Recognition of an acyl-CoA binding protein by an antibody Fv

A surface that mixes exposed hydrocarbon with charges of both signs poses a double problem: a binder must cover the nonpolar groups without stripping water from charges it cannot pair. The site on acyl-CoA binding protein 3, isoform A, from Cyclorrhapha is such a surface, with leucines and aromatic rings set among lysines and aspartates.

Target sequence: MVSFEEATELANKFTKKPTDAEFLEFYGLFKQATVGDVNIEKPGALALKDKAKYEAWSSNKGLSKEAAKEAYVKVYEKYAPKYA

Starting Fv: VH: QVQLVQSGAEVKKPGASVKVSCKASGYTFTDYDIHWVRQAPGQGLEWMGRIYPKDGDTKYAPRLQDRVTMTRDTSTSTVYMELSSLRSEDTAVYYCARSGGVLDNGFYWGQGTTVTVSS VL: DVVMTQSPLSLPVTLGQPASISCKSSQSLVDDDGDTRLNWFQQRPGQSPRRLIYEGSNRDSGVPDRFSGSGSGTDFTLKISRVEAEDVGVYYCMQLLHEPGTFGQGTRLEIK

The predicted pose of the binder on its target:
Amino acid sequence: MVSFEEATELANKFTKKPTDAEFLEFYGLFKQATVGDVNIEKPGALALKDKAKYEAWSSNKGLSKEAAKEAYVKVYEKYAPKYA
Amino acid sequence: QVQLVQSGAEVKKPGASVKVSCKASGYTFTDYDIHWVRQAPGQGLEWMGRIYPKDGDTKYAPRLQDRVTMTRDTSTSTVYMELSSLRSEDTAVYYCARSGGVLDNGFYWGQGTTVTVSS
Amino acid sequence: DVVMTQSPLSLPVTLGQPASISCKSSQSLVDDDGDTRLNWFQQRPGQSPRRLIYEGSNRDSGVPDRFSGSGSGTDFTLKISRVEAEDVGVYYCMQLLHEPGTFGQGTRLEIK
């Protein structure tokens, strides 16, 4: 099992782009693992990109940073065969 | 492939309204913002506003917000832009455009709709 | 509103020579994740605009590699390494990070 730090480096090197949903899975857990619970206000009528990112991050609210790191590594392992 | 097909050219008198349609295909209609951008003859691009088709949420340029309305019909994958109280300076080509998603995967434009406002 | 200021507004270029277009924004276009939220569009005569560059430096699909974008924060540059006849048109920078969306005034590229 790779470390969280290795998984983030390897995911950035994927040769094919994941879908938006797959990317948001990584993104939400990455923010939870590195920052913790969502700390920005829920966007109102902001661009779809910002709204989707907020929702992905906030859906992980309450996970410890360590739990979020473990979950991120599992998401990496799920998609690595398809994209690495 | 993503396509945005707009309704045909319009000629209007001052004080009238115009409603331009933009039919989307080749992607999940509700997942991406649609923007409206206009271009007066010989001039640059002006952002008018955008709509999020999933919930119909809109944001308009402050200069136009009292005259512009954007709506959508999810059953036909179509967005509409209505501009009221037309003036000669509203003469322009009106474009719809789909912005990218979270990964910014493409930005697609309709063919444009010429609206001419003349007395 | 974020003001997008392009220079030059008119750019005559000899075929095969490089071209460079500047865009300056009145506010930072760096988002909360550190991504640069700046687009470049090309509009050929009589056509709809086409995106060339997204996120400051990424070429859109099908865009020739002679086009490159750079910059961050408030200062951005579009470069064409060797201008071709088909590059004639107007180039716009544009941001959607801050609503309302705003465009630069456009830079008209012509072959001299």
């Amino acid at each position: 099992m790779v470390s969280f730090e290795e998984a983030t480096e390897l995911a950035n090197k994927f040769t094919k782009k994941p879908t938006d949903a797959e990317f948001l899975e990584f993104y939400g857990l990455f923010k939870q693992a590195t920052v913790g619970d969502v700390n920005i206000e829920k966007p109102g009528a902001l661009a779809l990109k910002d709204k989707a990112k907020y929702e992905a991050w906030s859906s992980n609210k309450g996970l410890s940073k360590e739990a979020a790191k473990e979950a991120y590594v599992k998401v990496y392992e799920k998609y690595a065969p398809k994209y690495a | 492939q993503v396509q945005l097909v707009q309704s045909g050219a319009e000629v209007k008198k001052p004080g009238a309204s115009v409603k331009v349609s933009c039919k989307a295909s080749g992607y999940t209609f509700t997942d991406y913002d649609i923007h409206w951008v206009r271009q007066a003859p010989g001039q640059g691009l002006e952002w008018m506003g955008r709509i999020y088709p999933k919930d119909g949420d809109t944001k308009y340029a402050p200069r136009l917000q009292d005259r512009v309305t954007m709506t959508r019909d999810t059953s036909t994958s179509t967005v509409y832009m209505e501009l009221s109280s037309l003036r000669s300076e509203d003469t322009a080509v009106y474009y719809c455009a789909r912005s990218g998603g979270v990964l910014d995967n493409g930005f697609y434009w309709g063919q444009g709709t010429t609206v001419t406002v003349s007395s | 509103d974020v003001v997008m200021t392009q220079s030059p507004l008119s750019l005559p270029v000899t075929l095969g020579q490089p071209a460079s277009i500047s865009c300056k924004s009145s506010q930072s276009l760096v988002d909360d994740d550190g991504d640069t939220r700046l687009n470049w569009f090309q509009q050929r005569p009589g056509q709809s605009p086409r995106r060339l560059i997204y996120e400051g430096s990424n070429r859109d699909s099908g865009v020739p590699d002679r086009f490159s974008g750079s910059g961050s924060g408030t200062d951005f540059t579009l470069k064409i390494s060797r201008v071709e006849a088909e590059d004639v048109g107007v180039y716009y920078c544009m941001q959607l990070l801050h609503e309302p969306g705003t465009f630069g005034q456009g830079t008209r590229l012509e072959i001299k």

Numbering is sequential along each chain and follows no antibody scheme. Binder residues are labelled heavy-chain or light-chain. All structures and binding changes described here are computational predictions, with no experimental observation behind them. The starting Fv serves as the current lead until a design outranks it.

1. Heavy-chain p.Asp104Thr is predicted to be severely damaging. The CDR-H3 aspartate only grazes target Lys49, yet with threonine the complex cannot be modelled reliably. Lost negative charge may matter, but so faint a contact hardly explains the result.

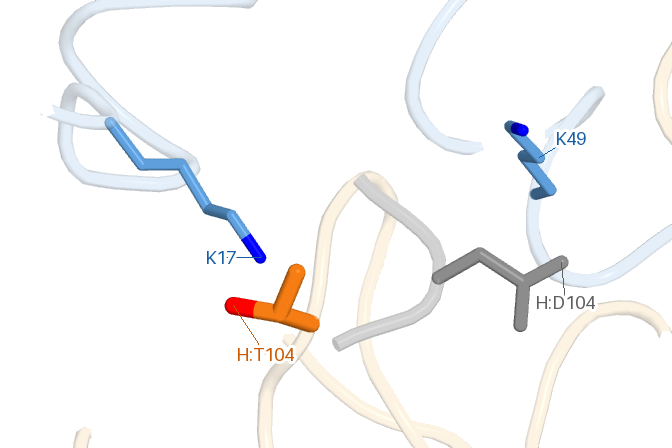
Heavy-chain p.Asp104Thr, with the old side chain gray, the new one orange, and target Lys17 and Lys49 blue. Each close-up shows one of several predicted models, with close polar atoms joined by dashes; the discussion ignores those that don't recur across predictions.

2. Heavy-chain p.Val102Leu + light-chain p.Asp33Ser ranks far worse. The CDR-H3 valine rests against target Asp20, Phe23 and Leu24, while the CDR-L1 aspartate hydrogen-bonds to target Tyr27 and pairs with Lys31 and Lys53. No dependable binding mode emerges; leucine may crowd the helix, and serine cannot form salt bridges.

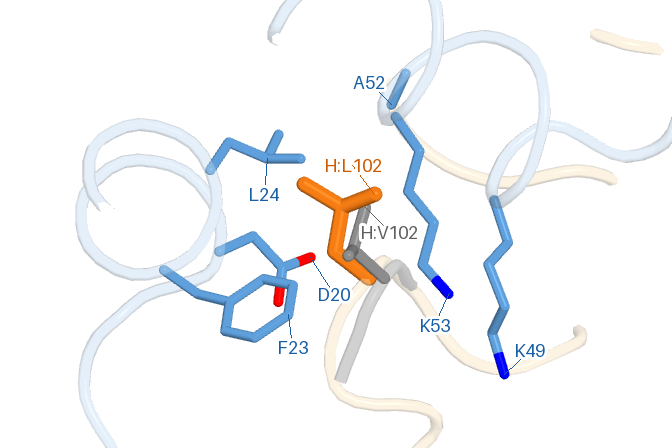
Heavy-chain p.Val102Leu, overlaid on the earlier pose, near target Asp20, Phe23 and Leu24.

3. For heavy-chain p.Leu103Ile + light-chain p.Glu99Tyr, the predicted effect is strongly negative. The CDR-H3 leucine meets target Phe23, and the CDR-L3 glutamate meets target Leu46. Shifted branching or a bulky ring could disturb these fits, but the variant's placement is too uncertain to tell.

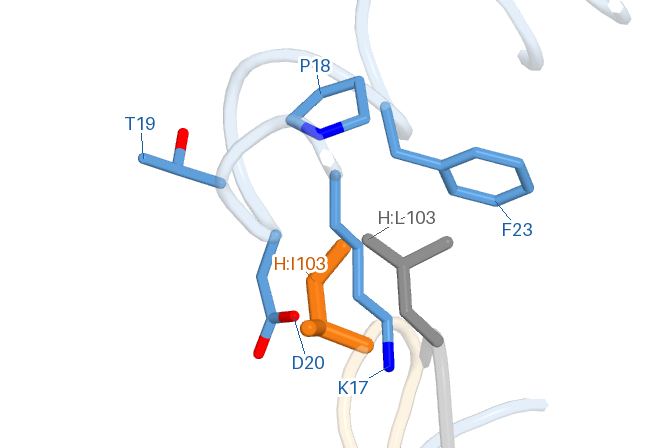
Heavy-chain p.Leu103Ile beside target Lys17, Pro18, Asp20 and Phe23.

4. Light-chain p.Arg37Asn ranks far worse than the current lead. This CDR-L1 arginine forms a salt bridge with target Asp50 while lying against the like-charged Lys49. Asparagine yields no trustworthy complex, perhaps because a short polar side chain supports the surrounding loop poorly.

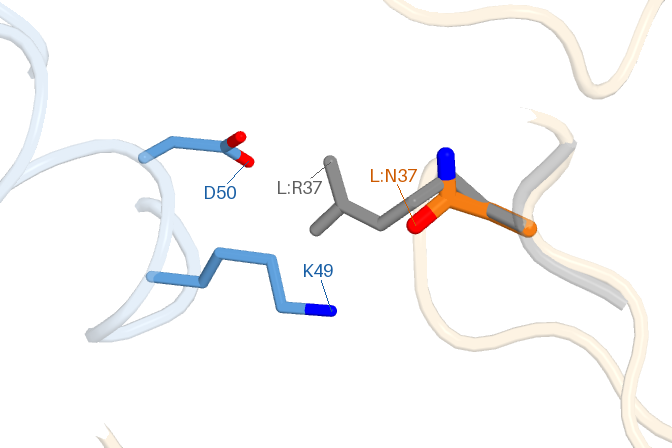
Light-chain p.Arg37Asn, overlaid on the earlier pose, near target Lys49 and Asp50.

5. Light-chain p.Arg37Tyr is predicted to be tolerated, ranking about level, and the current lead stays. Tyrosine lies against target Lys49 and Asp50 and hydrogen-bonds to the latter's backbone, while other contacts rearrange. The arginine's salt bridge therefore appears replaceable.

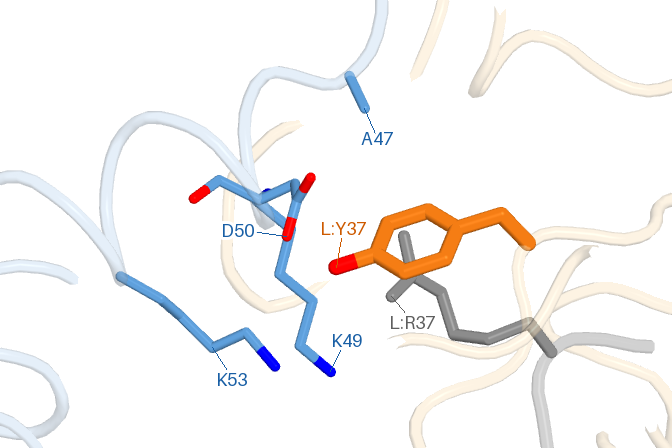
Light-chain p.Arg37Tyr with target Ala47, Lys49, Asp50 and Lys53.

6. Heavy-chain p.Asp33Glu + heavy-chain p.Arg50Phe + light-chain p.Asp32Phe is predicted to be advantageous and becomes the current lead. In CDR-H1, glutamate keeps the hydrogen bond to the target Leu48 backbone and adds packing against Ala47 and Leu48. In CDR-H2, phenylalanine trades arginine's hydrogen bond to the target Ala45 backbone for contact with Leu46. In CDR-L1, a scarcely engaged aspartate gives way to a ring lying on target Ile40 and Lys53. Added nonpolar burial plausibly outweighs a lost salt bridge between heavy-chain Asp55 and target Lys51, though no single mutation can be credited.

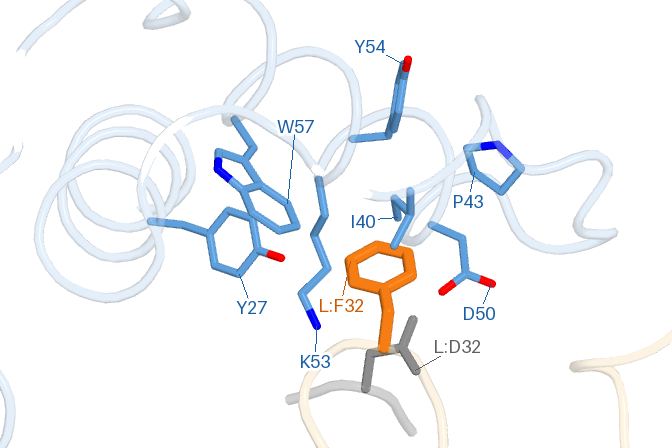
Light-chain p.Asp32Phe among target Ile40, Pro43, Lys53, Tyr54 and Trp57.

7. Heavy-chain p.Glu33Leu + heavy-chain p.Tyr52Leu ranks better, and both mutations are carried forward. Heavy-chain Leu33 surrenders the backbone hydrogen bond but contacts target Leu46 and Leu48. Heavy-chain Leu52, in CDR-H2, only brushes target Leu48, where tyrosine packs firmly. Elsewhere, hydrogen bonds form to target Asp20 and Ala45 as polar links to Lys17 and Lys49 disappear. Matching the target's loop leucines with hydrocarbon is a likely benefit.

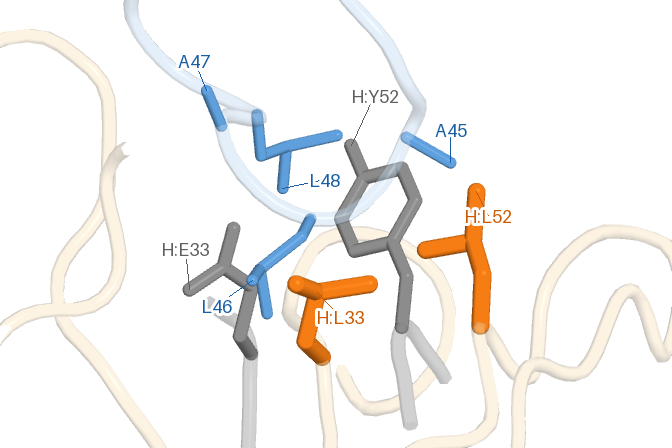
Heavy-chain p.Glu33Leu + heavy-chain p.Tyr52Leu beside target Ala45, Leu46, Ala47 and Leu48.

8. The predicted effect of heavy-chain p.Leu33Glu + light-chain p.Asp33Asn + light-chain p.Arg37Gly is sharply negative. Glutamate regains its hydrogen bond but leaves target Leu46. Asparagine retains the contacts with target Tyr27 without the salt bridges to Lys31 and Lys53, and glycine abandons target Asp50. An amide can thus copy a carboxylate's hydrogen bond but not its ion pairs, although all three mutations may share the cost.

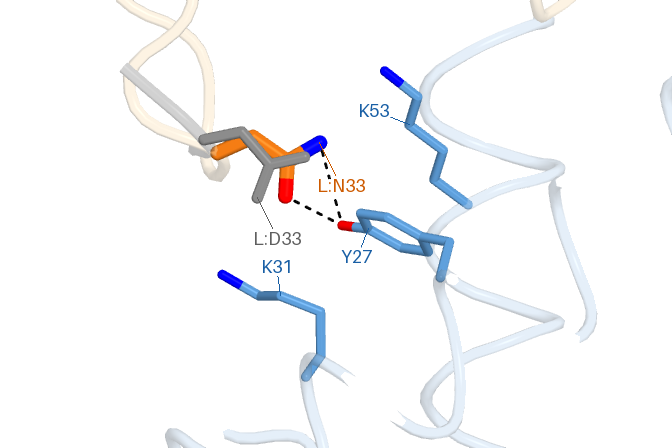
Light-chain p.Asp33Asn with target Tyr27, Lys31 and Lys53.

9. Heavy-chain p.Phe50Arg + heavy-chain p.Leu103Phe + light-chain p.Arg37Tyr ranks worse. Arginine largely uncovers target Ala45 and Leu46. The new phenylalanine meets target Asp20 and Phe23 but lacks leucine's contacts with Lys17 and Pro18. Tyrosine turns the salt bridge to target Asp50 into a hydrogen bond. Since it is tolerated in design 5, the heavy-chain mutations are the likelier cause.

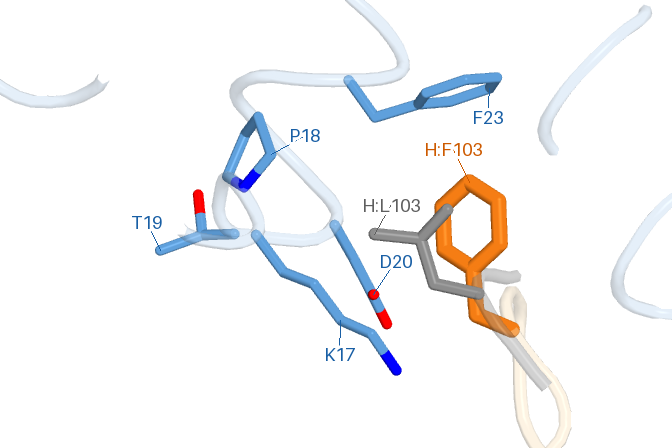
Heavy-chain p.Leu103Phe near target Lys17, Pro18, Asp20 and Phe23.

10. Light-chain p.Arg37Ile has a positive predicted effect and joins the current lead. Isoleucine gives up the salt bridge to target Asp50 and makes no persistent target contact, but light-chain Asp31 and Asp35 both gain salt bridges to target Lys53. The benefit seems indirect: a nonpolar side chain may support CDR-L1 while freeing its carboxylates from a competing positive charge. Removing the charge is evidently insufficient, given asparagine in design 4.

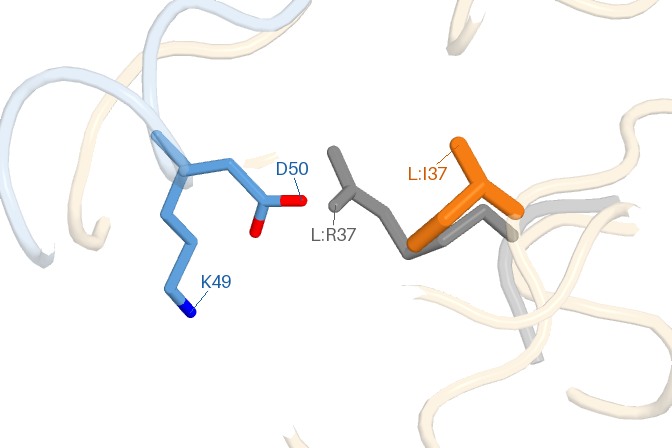
Light-chain p.Arg37Ile with target Lys49 and Asp50.

11. Heavy-chain p.Leu103Tyr + light-chain p.Asp33Ser + light-chain p.Asp35Tyr is predicted to be highly damaging. The leucine spans target Lys17, Pro18, Asp20 and Phe23, and both aspartates pair with target Lys53. The variant has no reliable docked arrangement, possibly because it enlarges a fitted side chain while depleting the acidic cluster.

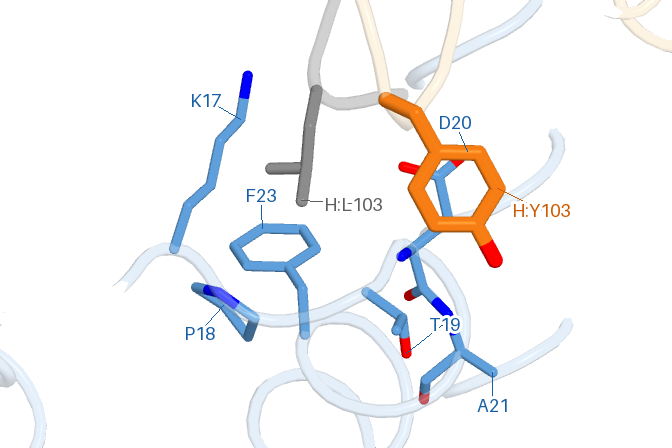
Heavy-chain p.Leu103Tyr, overlaid on the earlier pose, near target Lys17, Pro18, Asp20 and Phe23.

12. Light-chain p.Phe32Lys + light-chain p.Leu96Met ranks far worse. In the current lead, the phenylalanine touches target Ile40, Asp50, Lys53 and Trp57, and the CDR-L3 leucine touches target Leu46. The new contacts cannot be assigned with confidence, but a lysine beside target Lys53 would probably bring repulsion along with the loss of the ring.

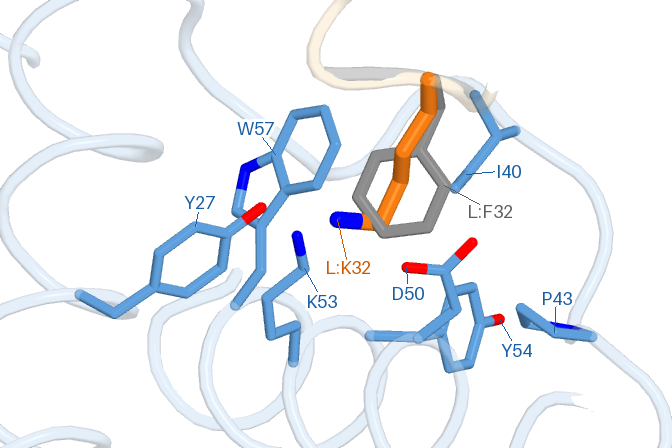
Light-chain p.Phe32Lys, overlaid on the earlier pose, among target Ile40, Asp50, Lys53 and Trp57.

13. With heavy-chain p.Phe50Met + light-chain p.Leu97Phe, the predicted effect is about neutral, and neither mutation is kept. Methionine holds target Leu46 but releases Ala45, which heavy-chain Lys59 picks up. Light-chain residue 97 remains peripheral in either form. Both positions seem to allow some nonpolar variation.

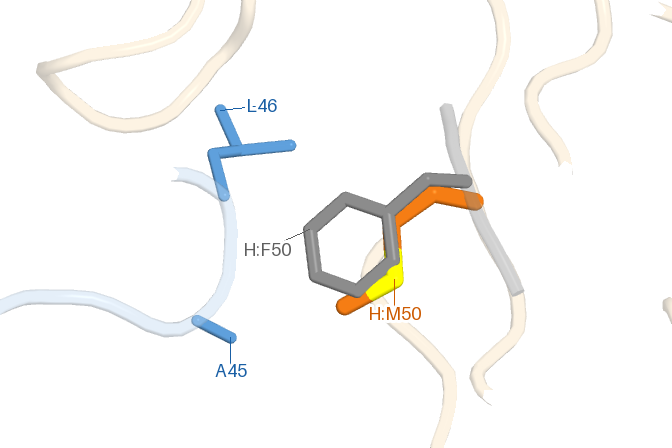
Heavy-chain p.Phe50Met beside target Ala45 and Leu46.

14. Heavy-chain p.Gly100Val + light-chain p.Asp31Arg is predicted to be very damaging. Valine, like glycine, hardly reaches target Leu48. Arginine converts a like-charge approach to target Asp50 into a salt bridge, but forfeits the pairing with Lys53. Light-chain Phe32 also loses target Lys53, and light-chain Asp33 loses target Tyr27. One new ion pair apparently cannot compensate for a disturbed loop, though replacing glycine may also strain CDR-H3.

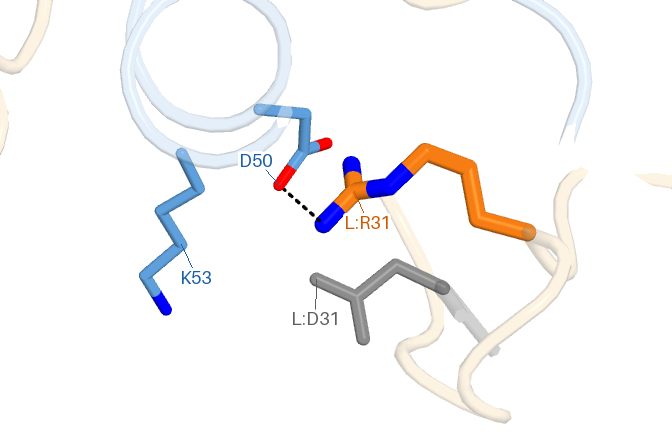
Light-chain p.Asp31Arg with target Asp50 and Lys53.

15. Heavy-chain p.Leu33Phe + heavy-chain p.His35Val + light-chain p.Phe32Leu ranks much worse. The new phenylalanine keeps target Leu48 but loses Leu46, and valine lacks even histidine's faint touch on that residue. The light-chain leucine preserves most of the former ring's contacts but misses target Trp57. Shape seems to matter as well as hydrophobicity.

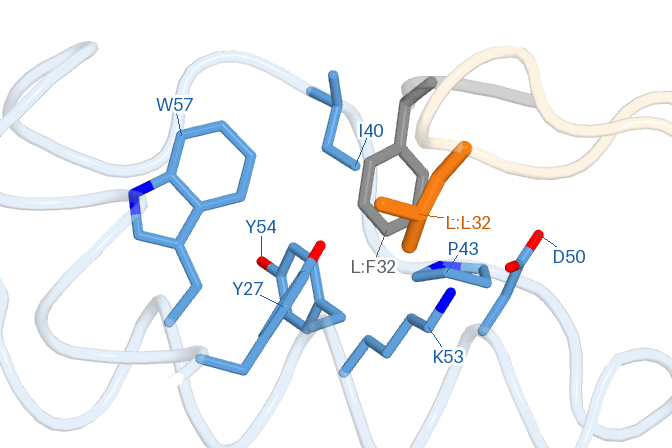
Light-chain p.Phe32Leu among target Ile40, Asp50, Lys53 and Trp57.

16. For light-chain p.Asp31Tyr, the predicted effect is strongly negative. Aspartate lies against target Asp50 and pairs with Lys53, whereas tyrosine gives no convincing complex. Lost charge, added bulk or both may be responsible.

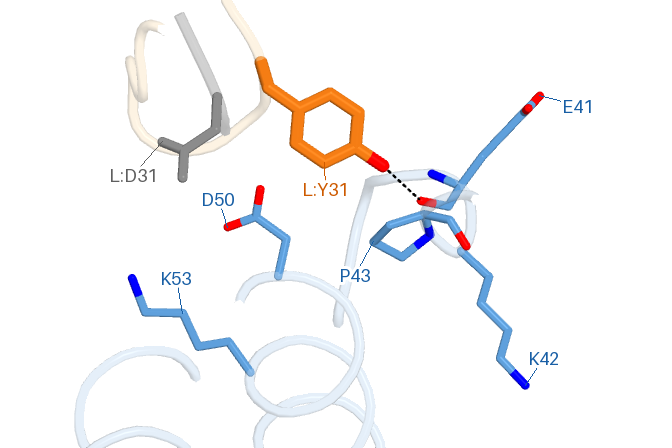
Light-chain p.Asp31Tyr near target Pro43, Asp50 and Lys53.

17. Light-chain p.Asp31Ile ranks far worse. Isoleucine still touches target Asp50 but cannot pair with Lys53, and light-chain Asp35 now sits near the like-charged target Asp50. Together with designs 14 and 16, this suggests that the original salt bridge is worth the nearby repulsion.

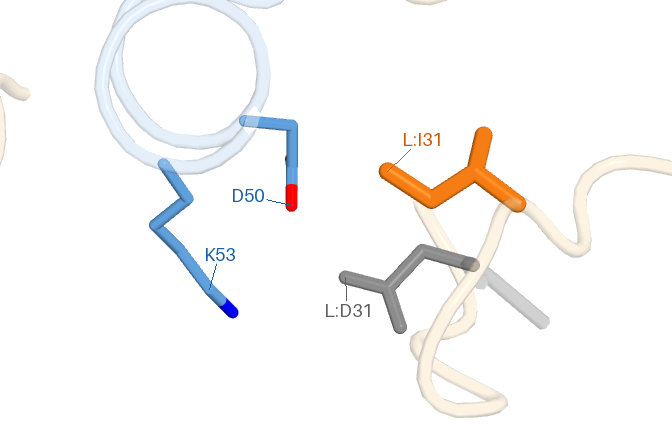
Light-chain p.Asp31Ile beside target Asp50 and Lys53.

Design 10 is the best overall, ranking far better than the start with a confidently predicted interface. It carries heavy-chain p.Asp33Leu + p.Arg50Phe + p.Tyr52Leu and light-chain p.Asp32Phe + p.Arg37Ile.

Final Fv: VH: QVQLVQSGAEVKKPGASVKVSCKASGYTFTDYLIHWVRQAPGQGLEWMGFILPKDGDTKYAPRLQDRVTMTRDTSTSTVYMELSSLRSEDTAVYYCARSGGVLDNGFYWGQGTTVTVSS VL: DVVMTQSPLSLPVTLGQPASISCKSSQSLVDFDGDTILNWFQQRPGQSPRRLIYEGSNRDSGVPDRFSGSGSGTDFTLKISRVEAEDVGVYYCMQLLHEPGTFGQGTRLEIK

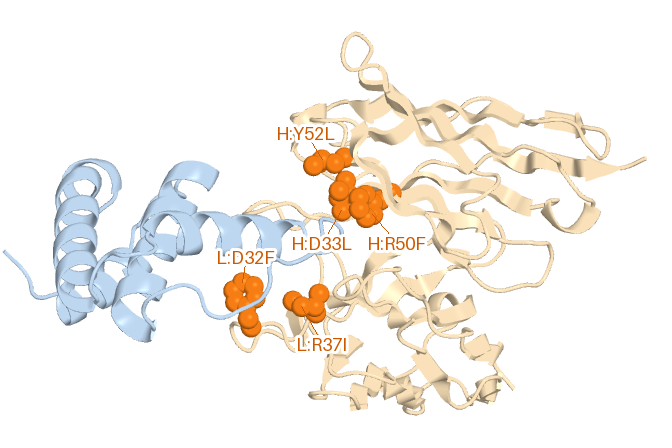
The final complex, with the target pale blue, the binder pale orange, and side chains that differ from the start as orange spheres.

The predictions favor a binder that divides the work between nonpolar and acidic groups. The target loop from Ala45 to Leu48 suits hydrocarbon cover from heavy-chain Leu33, Phe50 and Leu52 and light-chain Leu96, with light-chain Glu99 hydrogen-bonding to its backbone. The patch around target Phe23 suits the aliphatic heavy-chain Val102 and Leu103. Target Lys53 calls for carboxylates at light-chain positions 31, 33 and 35, the middle one also engaging target Tyr27 and Lys31. Beside them, the models prefer an aromatic ring at light-chain 32, reaching target Ile40 and Trp57, and isoleucine at light-chain 37.

The changes to avoid, on these predictions, are neutralizing or reversing those light-chain carboxylates and placing a small or short polar residue at light-chain 37. Reshaping heavy-chain 102 and 103 or returning charge to heavy-chain 33 and 50 also looks unfavorable, though that evidence comes only from combined mutations. Heavy-chain Asp104 is best retained despite its limited contact with the target.